Antibody variants against the addiction module toxin RelE

A tryptophan on a strand near the N-terminus is the only aromatic residue in an otherwise largely helical, arginine-rich site on RelE, an addiction module toxin from Alphaproteobacteria. Variants of an antibody Fv were ranked against this site. All structures and changes in binding were computational predictions, and none was checked by experiment.

Target sequence: MRIIWTETARRARQQATAYIAAQNRVAALDVLDEVSRQTILLRDHPEMGRKGRRQGTREFIISRTPFLVVYRYLPKSETIEILHFLHGAQQWPPKR

Starting Fv: VH: QVQLQESGPGLVKPSETLSLTCTVSGFSVSSSDWHWVRQAPGKGLEWLGVIYGSGLTYYNTPFTSRLTISVDTSKNQFSLKLSSVTAADTAVYYCARGDDRYFDHWGQGTLVTVSS VL: EIVLTQSPDFQSVTPKEKVTITCRASQSISSELHWYQQKPDQSPKLLIKHASTLESGIPSRFSGSGSGTDFTLTINSLEAEDAATYYCQQGYIAPFTFGQGTKLEIK

This is the structural model for those sequences.
């Protein structure tokens, strides 16, 4: 089981980390570690996230952080694709 | 195809600052996490530190007072400075890409000797 | 800091034999254990990521297994070109650390 971060999700993670680090460097490092540790769980439990609002997606809340990931599980290719990295207060999907 | 190339002086005097540059091609330096790893002659690999795409740095404990890792986006490079060197800092120095906390791309390595 | 201990330190092996190298972590690192090959005068080369995922371009005779604290790299039919030093590395928590290495030589 392989985990892939899209460019969008990777940039959002980098931006969130930079924001936190400007205020608290230790907290930024802790978030990076927590995100890494918890997204690994999707390898063993690919359907543990709740069904997302966009068809074919799931949402996984990263405990002890204010963040969640939007991902899809692709069983034929044995892949977890992380599509978005969001603060819990952010709207997803965008209103339309 | 990401390629990494270390450059810098091969000889540094004790107490001076070791300074190396890694030139990145095929990928933007601002879009990844970049690491320095060294290997003393005949010894194993030692992780020195990282600069994350966010600009955040983390240095291995023995190096926190001596090590600086920085990025130059205009040249697509990242660099290492290690101050107050001794003979114990003699090693081959590698730069590496490591977005997912494993190192999938490595430079060829450059030997730095600390000697009078 | 997470200490990784490899076994054996050195092994002299005959071509076509099965080779097993172990790596033990001082605490659980889940599946965040990666394996590298380093030939003389070369940079390390990633073989296995996340304990068991083979890196693209690496021969299928290489495999990895394990989780938690105990990990194994296996070479099912050793070839002469596999003479190298092998390192495990944990990516679970910074500072990232390497095992001390296992040197394989061909008889």
């Amino acid at each position: 089981m392989r985990i892939i971060w899209t460019e969008t999700a990777r940039r959002a993670r980098q931006q969130a980390t930079a924001y936190i680090a400007a205020q608290n460097r230790v907290a930024a490092l802790d978030v990076l570690d927590e995100v890494s540790r918890q997204t690994i769980l999707l390898r063993d439990h690919p359907e543990m996230g709740r069904k997302g609002r966009r068809q074919g997606t799931r949402e996984f809340i990263i405990s002890r952080t204010p963040f969640l990931v939007v991902y899809r599980y692709l069983p034929k290719s044995e892949t977890i694709e992380i599509l978005h990295f969001l603060h819990g207060a952010q709207q997803w999907p965008p209103k339309r | 195809q990401v390629q990494l190339q270390e450059s810098g002086p091969g000889l540094v005097k004790p107490s001076e600052t070791l300074s190396l540059t890694c030139t990145v091609s095929g990928f933007s330096v601002s879009s990844s996490d970049w690491h320095w790893v060294r290997q003393a002659p005949g010894k194993g690999l030692e992780w020195l530190g990282v600069i994350y795409g966010s600009g955040l740095t983390y240095y291995n404990t023995p190096f926190t007072s001596r090590l600086t890792i920085s990025v130059d986006t205009s040249k697509n490079q990242f660099s290492l400075k290690l101050s107050s060197v001794t003979a114990a800092d003699t090693a081959v120095y590698y730069c590496a890409r490591g977005d997912d906390r494993y190192f999938d791309h490595w430079g060829q390595g450059t030997l730095v000797t600390v000697s009078s | 800091e997470i200490v990784l201990t490899q076994s054996p330190d050195f092994q002299s092996v005959t071509p076509k034999e099965k080779v097993t190298i172990t790596c033990r972590a001082s605490q659980s690192i889940s599946s965040e254990l990666h394996w590298y090959q380093q030939k003389p005068d070369q940079s390390p080369k990633l073989l296995i990521k996340h304990a068991s995922t083979l890196e693209s371009g690496i021969p299928s005779r290489f495999s990895g297994s394990g989780s938690g604290t105990d990990f194994t790299l296996t070479i099912n039919s050793l070839e002469a070109e596999d003479a190298a030093t092998y390192y495990c590395q944990q990516g679970y928590i910074a500072p990232f650390t390497f095992g001390q290495g296992t040197k394989l030589e061909i008889k």

The prefixes H: and L: mark heavy- and light-chain residues, numbered sequentially along each chain; unprefixed residues belong to RelE. In the starting model, CDR-H2 lay against a largely nonpolar patch around L29, CDR-H3 formed salt bridges with R10 and D33, and the light chain met R37, I40 and R43. Each step mutated the incumbent, the best design so far, and was compared with it.

1. H:G55V replaced a CDR-H2 glycine that had no stable contact with RelE. The mutation was predicted to improve binding and entered the incumbent. The valine rested against A18, while H:D33 gained a hydrogen bond to Q14 and H:Y52 reached L29. A small branched side chain probably covered nonpolar surface that glycine had left exposed.

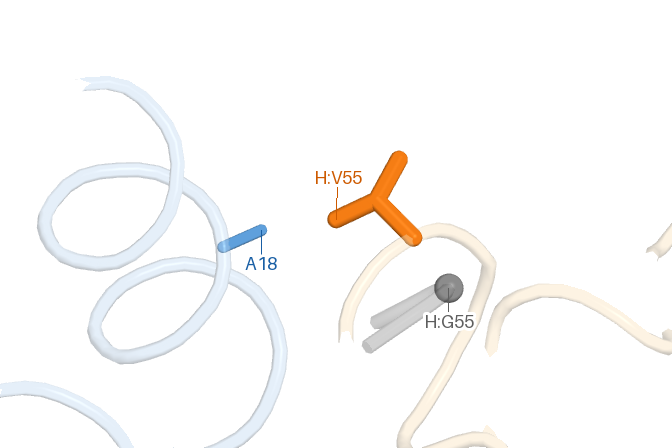
H:G55V beside A18, with the old residue in gray, the new in orange and the target in blue. Each close-up shows one of several predicted models, with close polar atoms joined by dashes; the text counts only contacts that most of the models share.

2. H:D99N neutralized the CDR-H3 aspartate that lay against R10 and formed a salt bridge with it. The result was a large predicted loss. No reliable binding pose emerged, suggesting that an amide of similar size could not substitute for the charge.

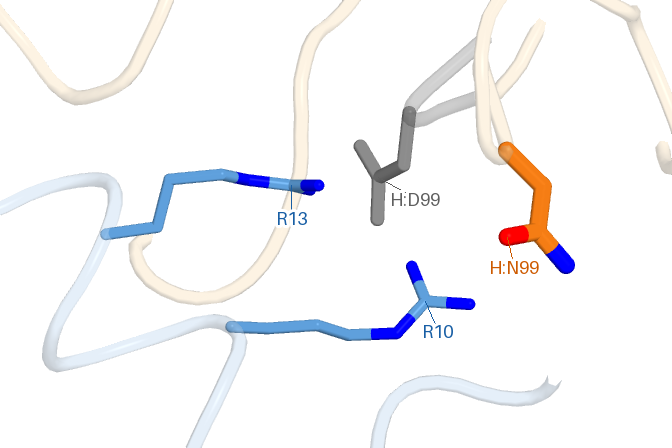
H:D99N with target residues R10 and R13.

3. H:Y58F removed the hydroxyl from a CDR-H2 tyrosine resting on L29. This was predicted to impair binding. The ring still met L29, but the hydrogen bond between H:D33 and Q14 disappeared, so the hydroxyl may have supported the interface indirectly.

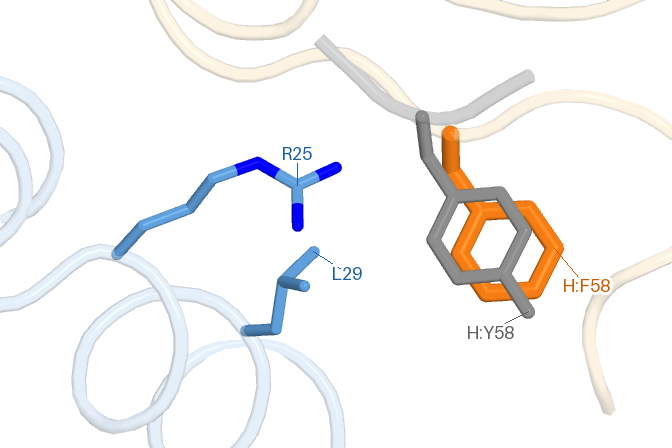
H:Y58F with target residues R25 and L29.

4. H:L56T altered the CDR-H2 leucine nestled among A21, R25, A28 and L29. It was predicted to be severely damaging, and the Fv could not be placed with confidence. Threonine, shorter and partly polar, probably fitted this nonpolar hollow poorly.

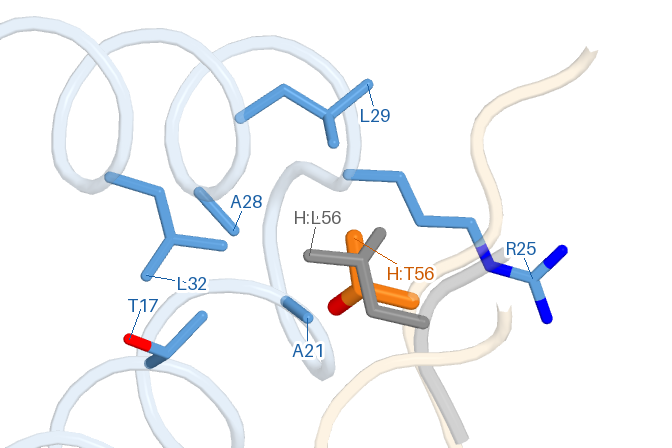
H:L56T amid T17, A21, R25, A28, L29 and L32.

5. H:F27L exchanged a CDR-H1 phenylalanine that made no persistent target contact. The mutation was predicted to be tolerated without benefit, and the incumbent stood. Leucine was likewise unengaged. Elsewhere, H:D100 gained a salt bridge to R10 and H:R101 a hydrogen bond to the L32 backbone, so the contacts did not explain the neutral result.

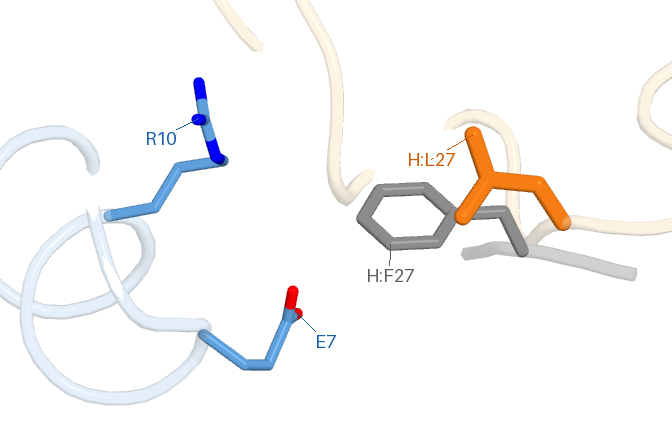
H:F27L with target residues E7 and R10.

6. H:D100Q changed a CDR-H3 aspartate that only grazed W5 and R13. It gave a predicted gain and was carried forward. Glutamine formed a hydrogen bond to the backbone of I3, its extra length and amide group presumably letting it engage the target's strand.

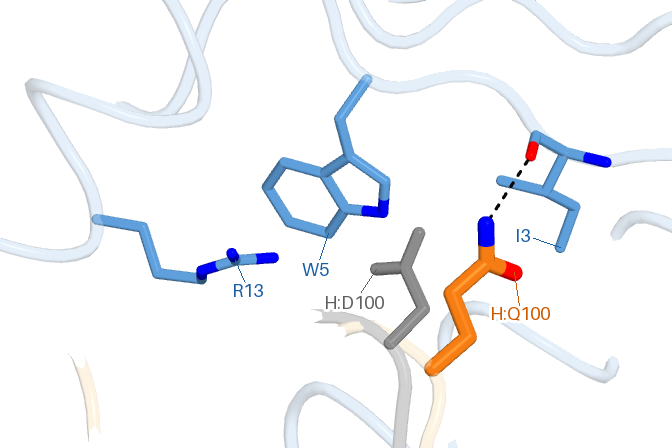
H:D100Q with target residues I3, W5 and R13.

7. H:L56Y put an aromatic ring in place of the leucine contacting A21, R25, A28 and L29. Binding was predicted to diminish sharply, and the pose was uncertain. The hollow may have been too shallow for tyrosine, implying that shape mattered as well as nonpolar character.

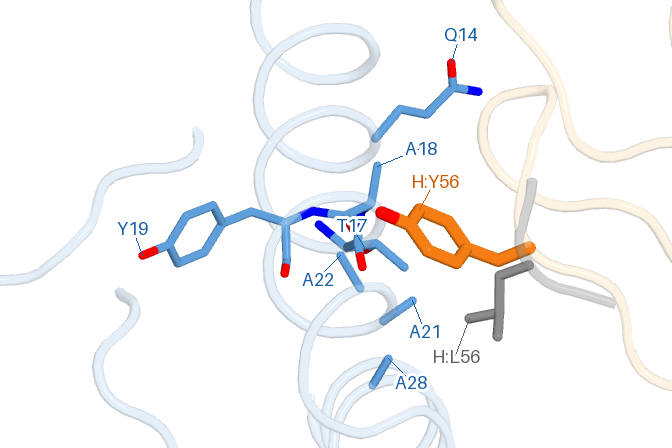
H:L56Y laid onto the incumbent's pose, with target residues including A18, A21 and A28.

8. H:L56D introduced a charge where the same leucine met A21, R25, A28 and L29. A large predicted loss followed. The Fv adopted a different pose, in which the aspartate formed a salt bridge with R13, hydrogen-bonded to T17 and touched Q14 and L32. Burying a carboxylate in the original hollow was probably costly, and the new contacts apparently did not compensate.

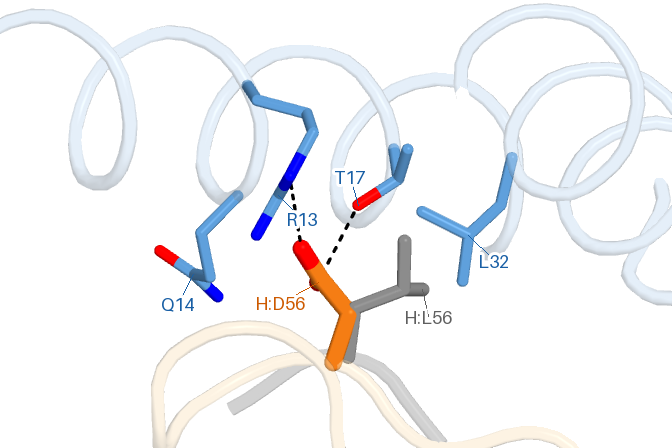
H:L56D with R13, Q14, T17 and L32, the incumbent laid onto the new pose.

9. L:I93W enlarged a CDR-L3 isoleucine that merely brushed the target's D33. This was predicted to impair binding severely. No dependable pose was obtained; the indole may have crowded the interface, although the faint original contact offered little explanation.

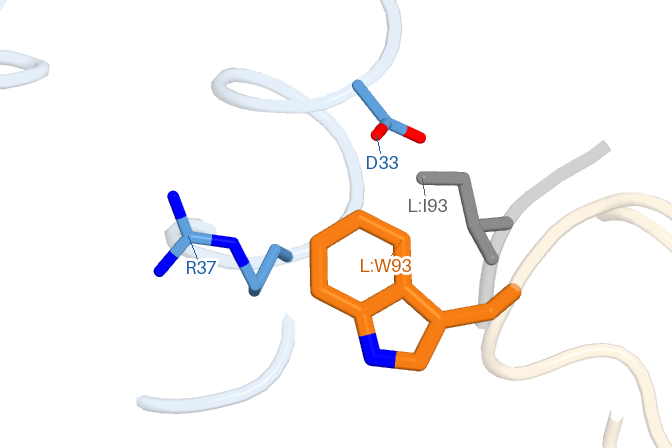
L:I93W with target residues D33 and R37.

10. H:S31N replaced a CDR-H1 serine hydrogen-bonded to E7. Predicted binding was essentially unchanged, and the mutation was not retained. Asparagine kept that bond and added a backbone hydrogen bond with R10, suggesting that either small polar residue could serve here.

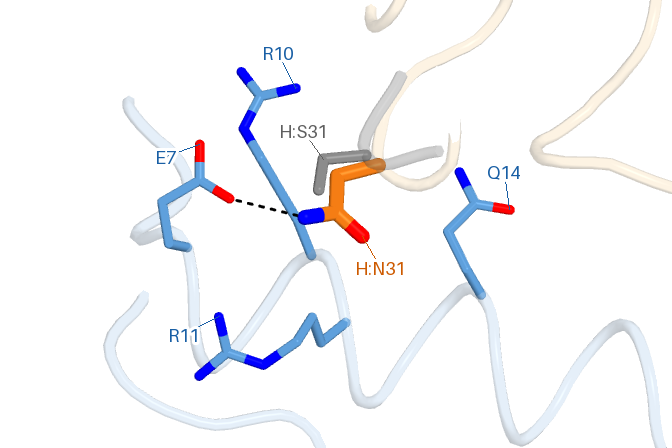
H:S31N with target residues E7, R10, R11 and Q14.

11. H:L56S shortened the leucine lying against A21, R25, A28 and L29. It was predicted to be highly damaging and left the complex poorly defined. As with threonine, the likely cause was a small polar group where the hollow favored hydrocarbon.

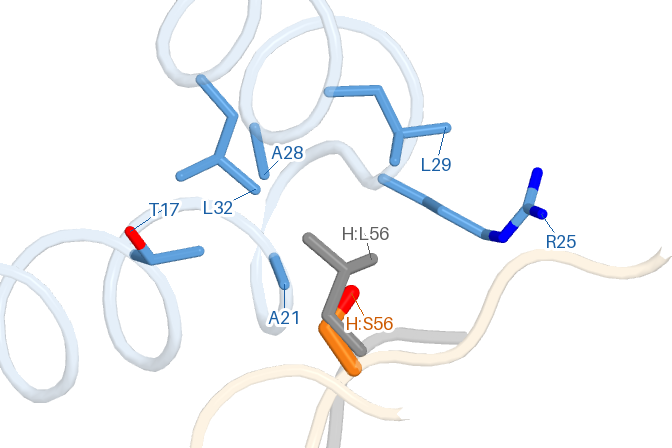
H:L56S laid onto the incumbent's pose, with target residues including A21, R25, A28 and L29.

12. H:G53L added a side chain to a CDR-H2 glycine in marginal contact with Q14. The mutation was predicted to diminish binding. Leucine lay against R13, Q14 and T17, and H:V55 also reached T17, but H:S31 lost its hydrogen bond to E7. The added bulk may have displaced CDR-H1, costing more than the new packing returned.

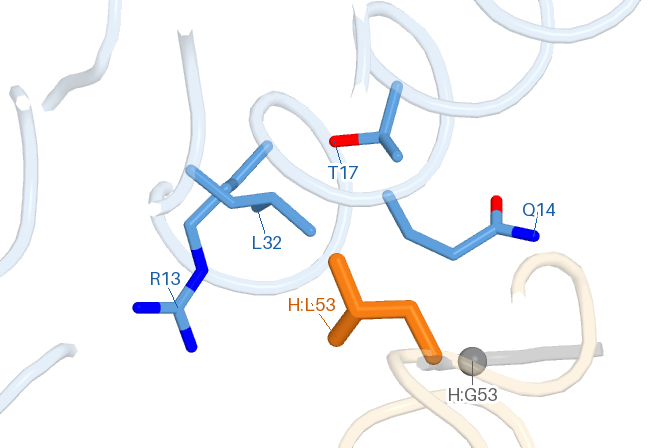
H:G53L with target residues R13, Q14, T17 and L32.

13. H:R101Y replaced a CDR-H3 arginine that touched D33 and S36, formed a salt bridge with D33 and hydrogen-bonded to the L32 backbone. The predicted loss was large. Tyrosine retained only the S36 contact, and H:V55 parted from A18. A neutral ring presumably could not reproduce the guanidinium's charge pairing and hydrogen bonding.

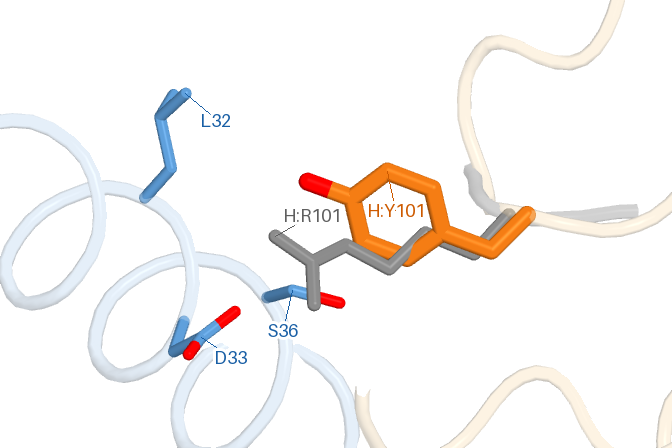
H:R101Y with target residues L32, D33 and S36.

14. L:H50S changed the CDR-L2 histidine resting against I40 and R43. This was predicted to impair binding. Serine hydrogen-bonded to R43 but gave up the packing, and H:L56 lost contact with A21 and R25. The side chain was probably too short to cover I40.

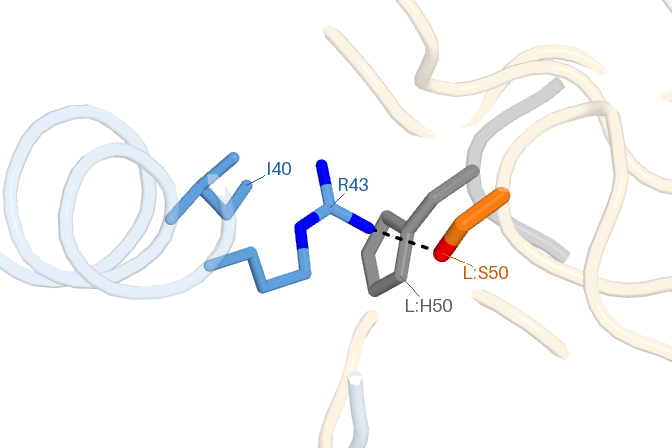
L:H50S with target residues I40 and R43.

15. H:S32K substituted lysine for a CDR-H1 serine that lightly touched R10 and Q14. Binding was predicted to diminish greatly, with no trustworthy pose. A long cationic side chain near R10 and R13 could plausibly cause both repulsion and crowding.

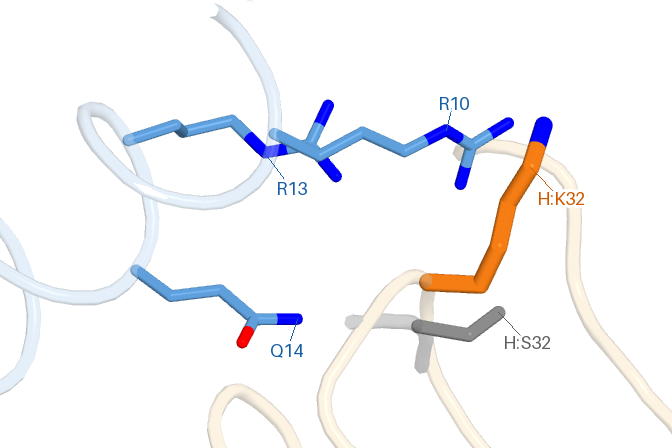
H:S32K laid onto the incumbent's pose, with R10, R13 and Q14.

16. L:H50Q placed an amide where the histidine met I40 and R43. It was predicted to be advantageous and joined the incumbent. Glutamine preserved both contacts and added a backbone hydrogen bond with R43, while L:E32 gained a hydrogen bond to S36. Unlike serine, it seemed long enough to combine packing with polar bonding.

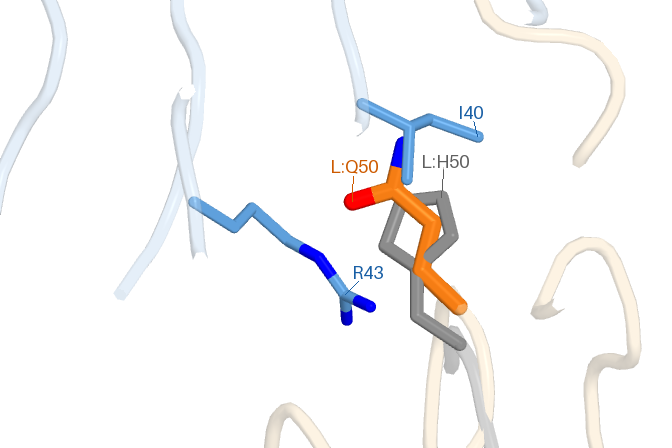
L:H50Q with target residues I40 and R43.

17. H:D33T replaced the CDR-H1 aspartate hydrogen-bonded to Q14. The outcome was a large predicted loss, and no convincing pose was found. Threonine may have been unable to maintain that bond, and it also removed a negative charge facing an arginine-rich helix.

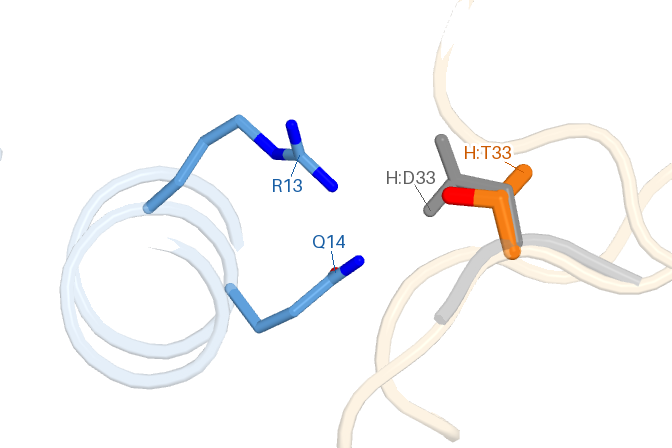
H:D33T laid onto the incumbent's pose, with R13 and Q14.

18. H:Y52F removed the hydroxyl from the CDR-H2 tyrosine lying on L29 and L32. This was predicted to be severely damaging. Both ring contacts survived, but H:L56 exchanged A21 for T17, H:D33 lost its bond to Q14, and H:Q100 no longer packed against I3. The hydroxyl may have helped organize the binding loops, although its role was not evident from the direct contacts.

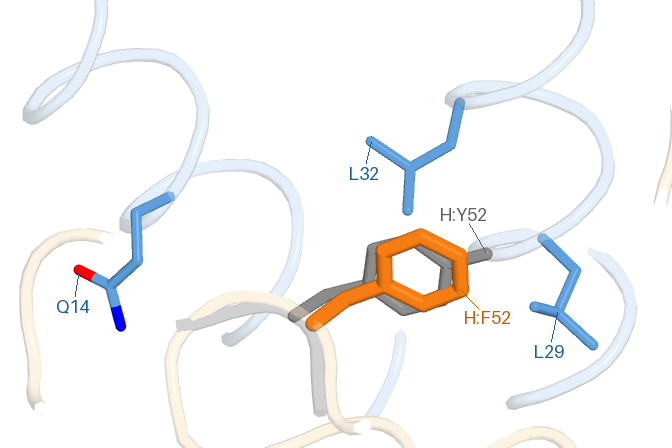
H:Y52F with target residues Q14, L29 and L32.

The best design was H:G55V/H:D100Q/L:H50Q, which showed a large predicted gain over the starting Fv and had a confidently modelled interface.

Final Fv: VH: QVQLQESGPGLVKPSETLSLTCTVSGFSVSSSDWHWVRQAPGKGLEWLGVIYGSVLTYYNTPFTSRLTISVDTSKNQFSLKLSSVTAADTAVYYCARGDQRYFDHWGQGTLVTVSS VL: EIVLTQSPDFQSVTPKEKVTITCRASQSISSELHWYQQKPDQSPKLLIKQASTLESGIPSRFSGSGSGTDFTLTINSLEAEDAATYYCQQGYIAPFTFGQGTKLEIK

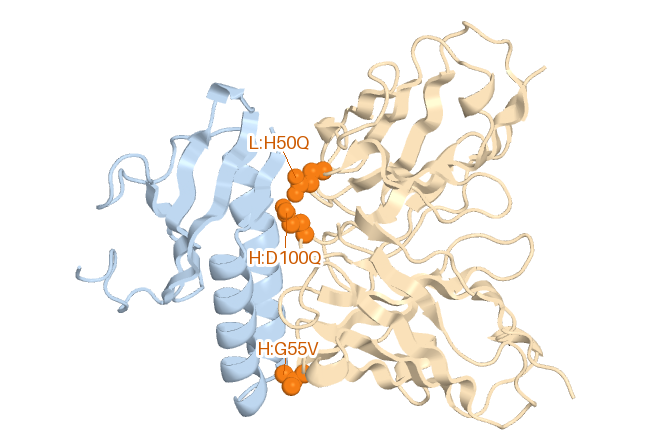
The final complex, with RelE in pale blue, the Fv in pale orange and the mutated side chains as orange spheres.

Against RelE, the predictions favored a nonpolar CDR-H2 contact supported by complementary charges. The patch from A18 to L32 was best served by valine at H:55, leucine at H:56 and tyrosines, with their hydroxyls, at H:52 and H:58. The polar surface called for aspartate at H:99 opposite R10, aspartate at H:33 opposite Q14 and arginine at H:101 opposite the target's D33. Glutamines suited H:100, against I3 and W5, and L:50, against I40 and R43, in each case combining packing with a hydrogen bond.

The predictions disfavored removing those charges, placing small polar, acidic or aromatic residues at H:56, and shortening L:50. They also argued against bulk at H:53 or L:93 and lysine at H:32, where slight contact with the target did not mean that a larger side chain would be tolerated.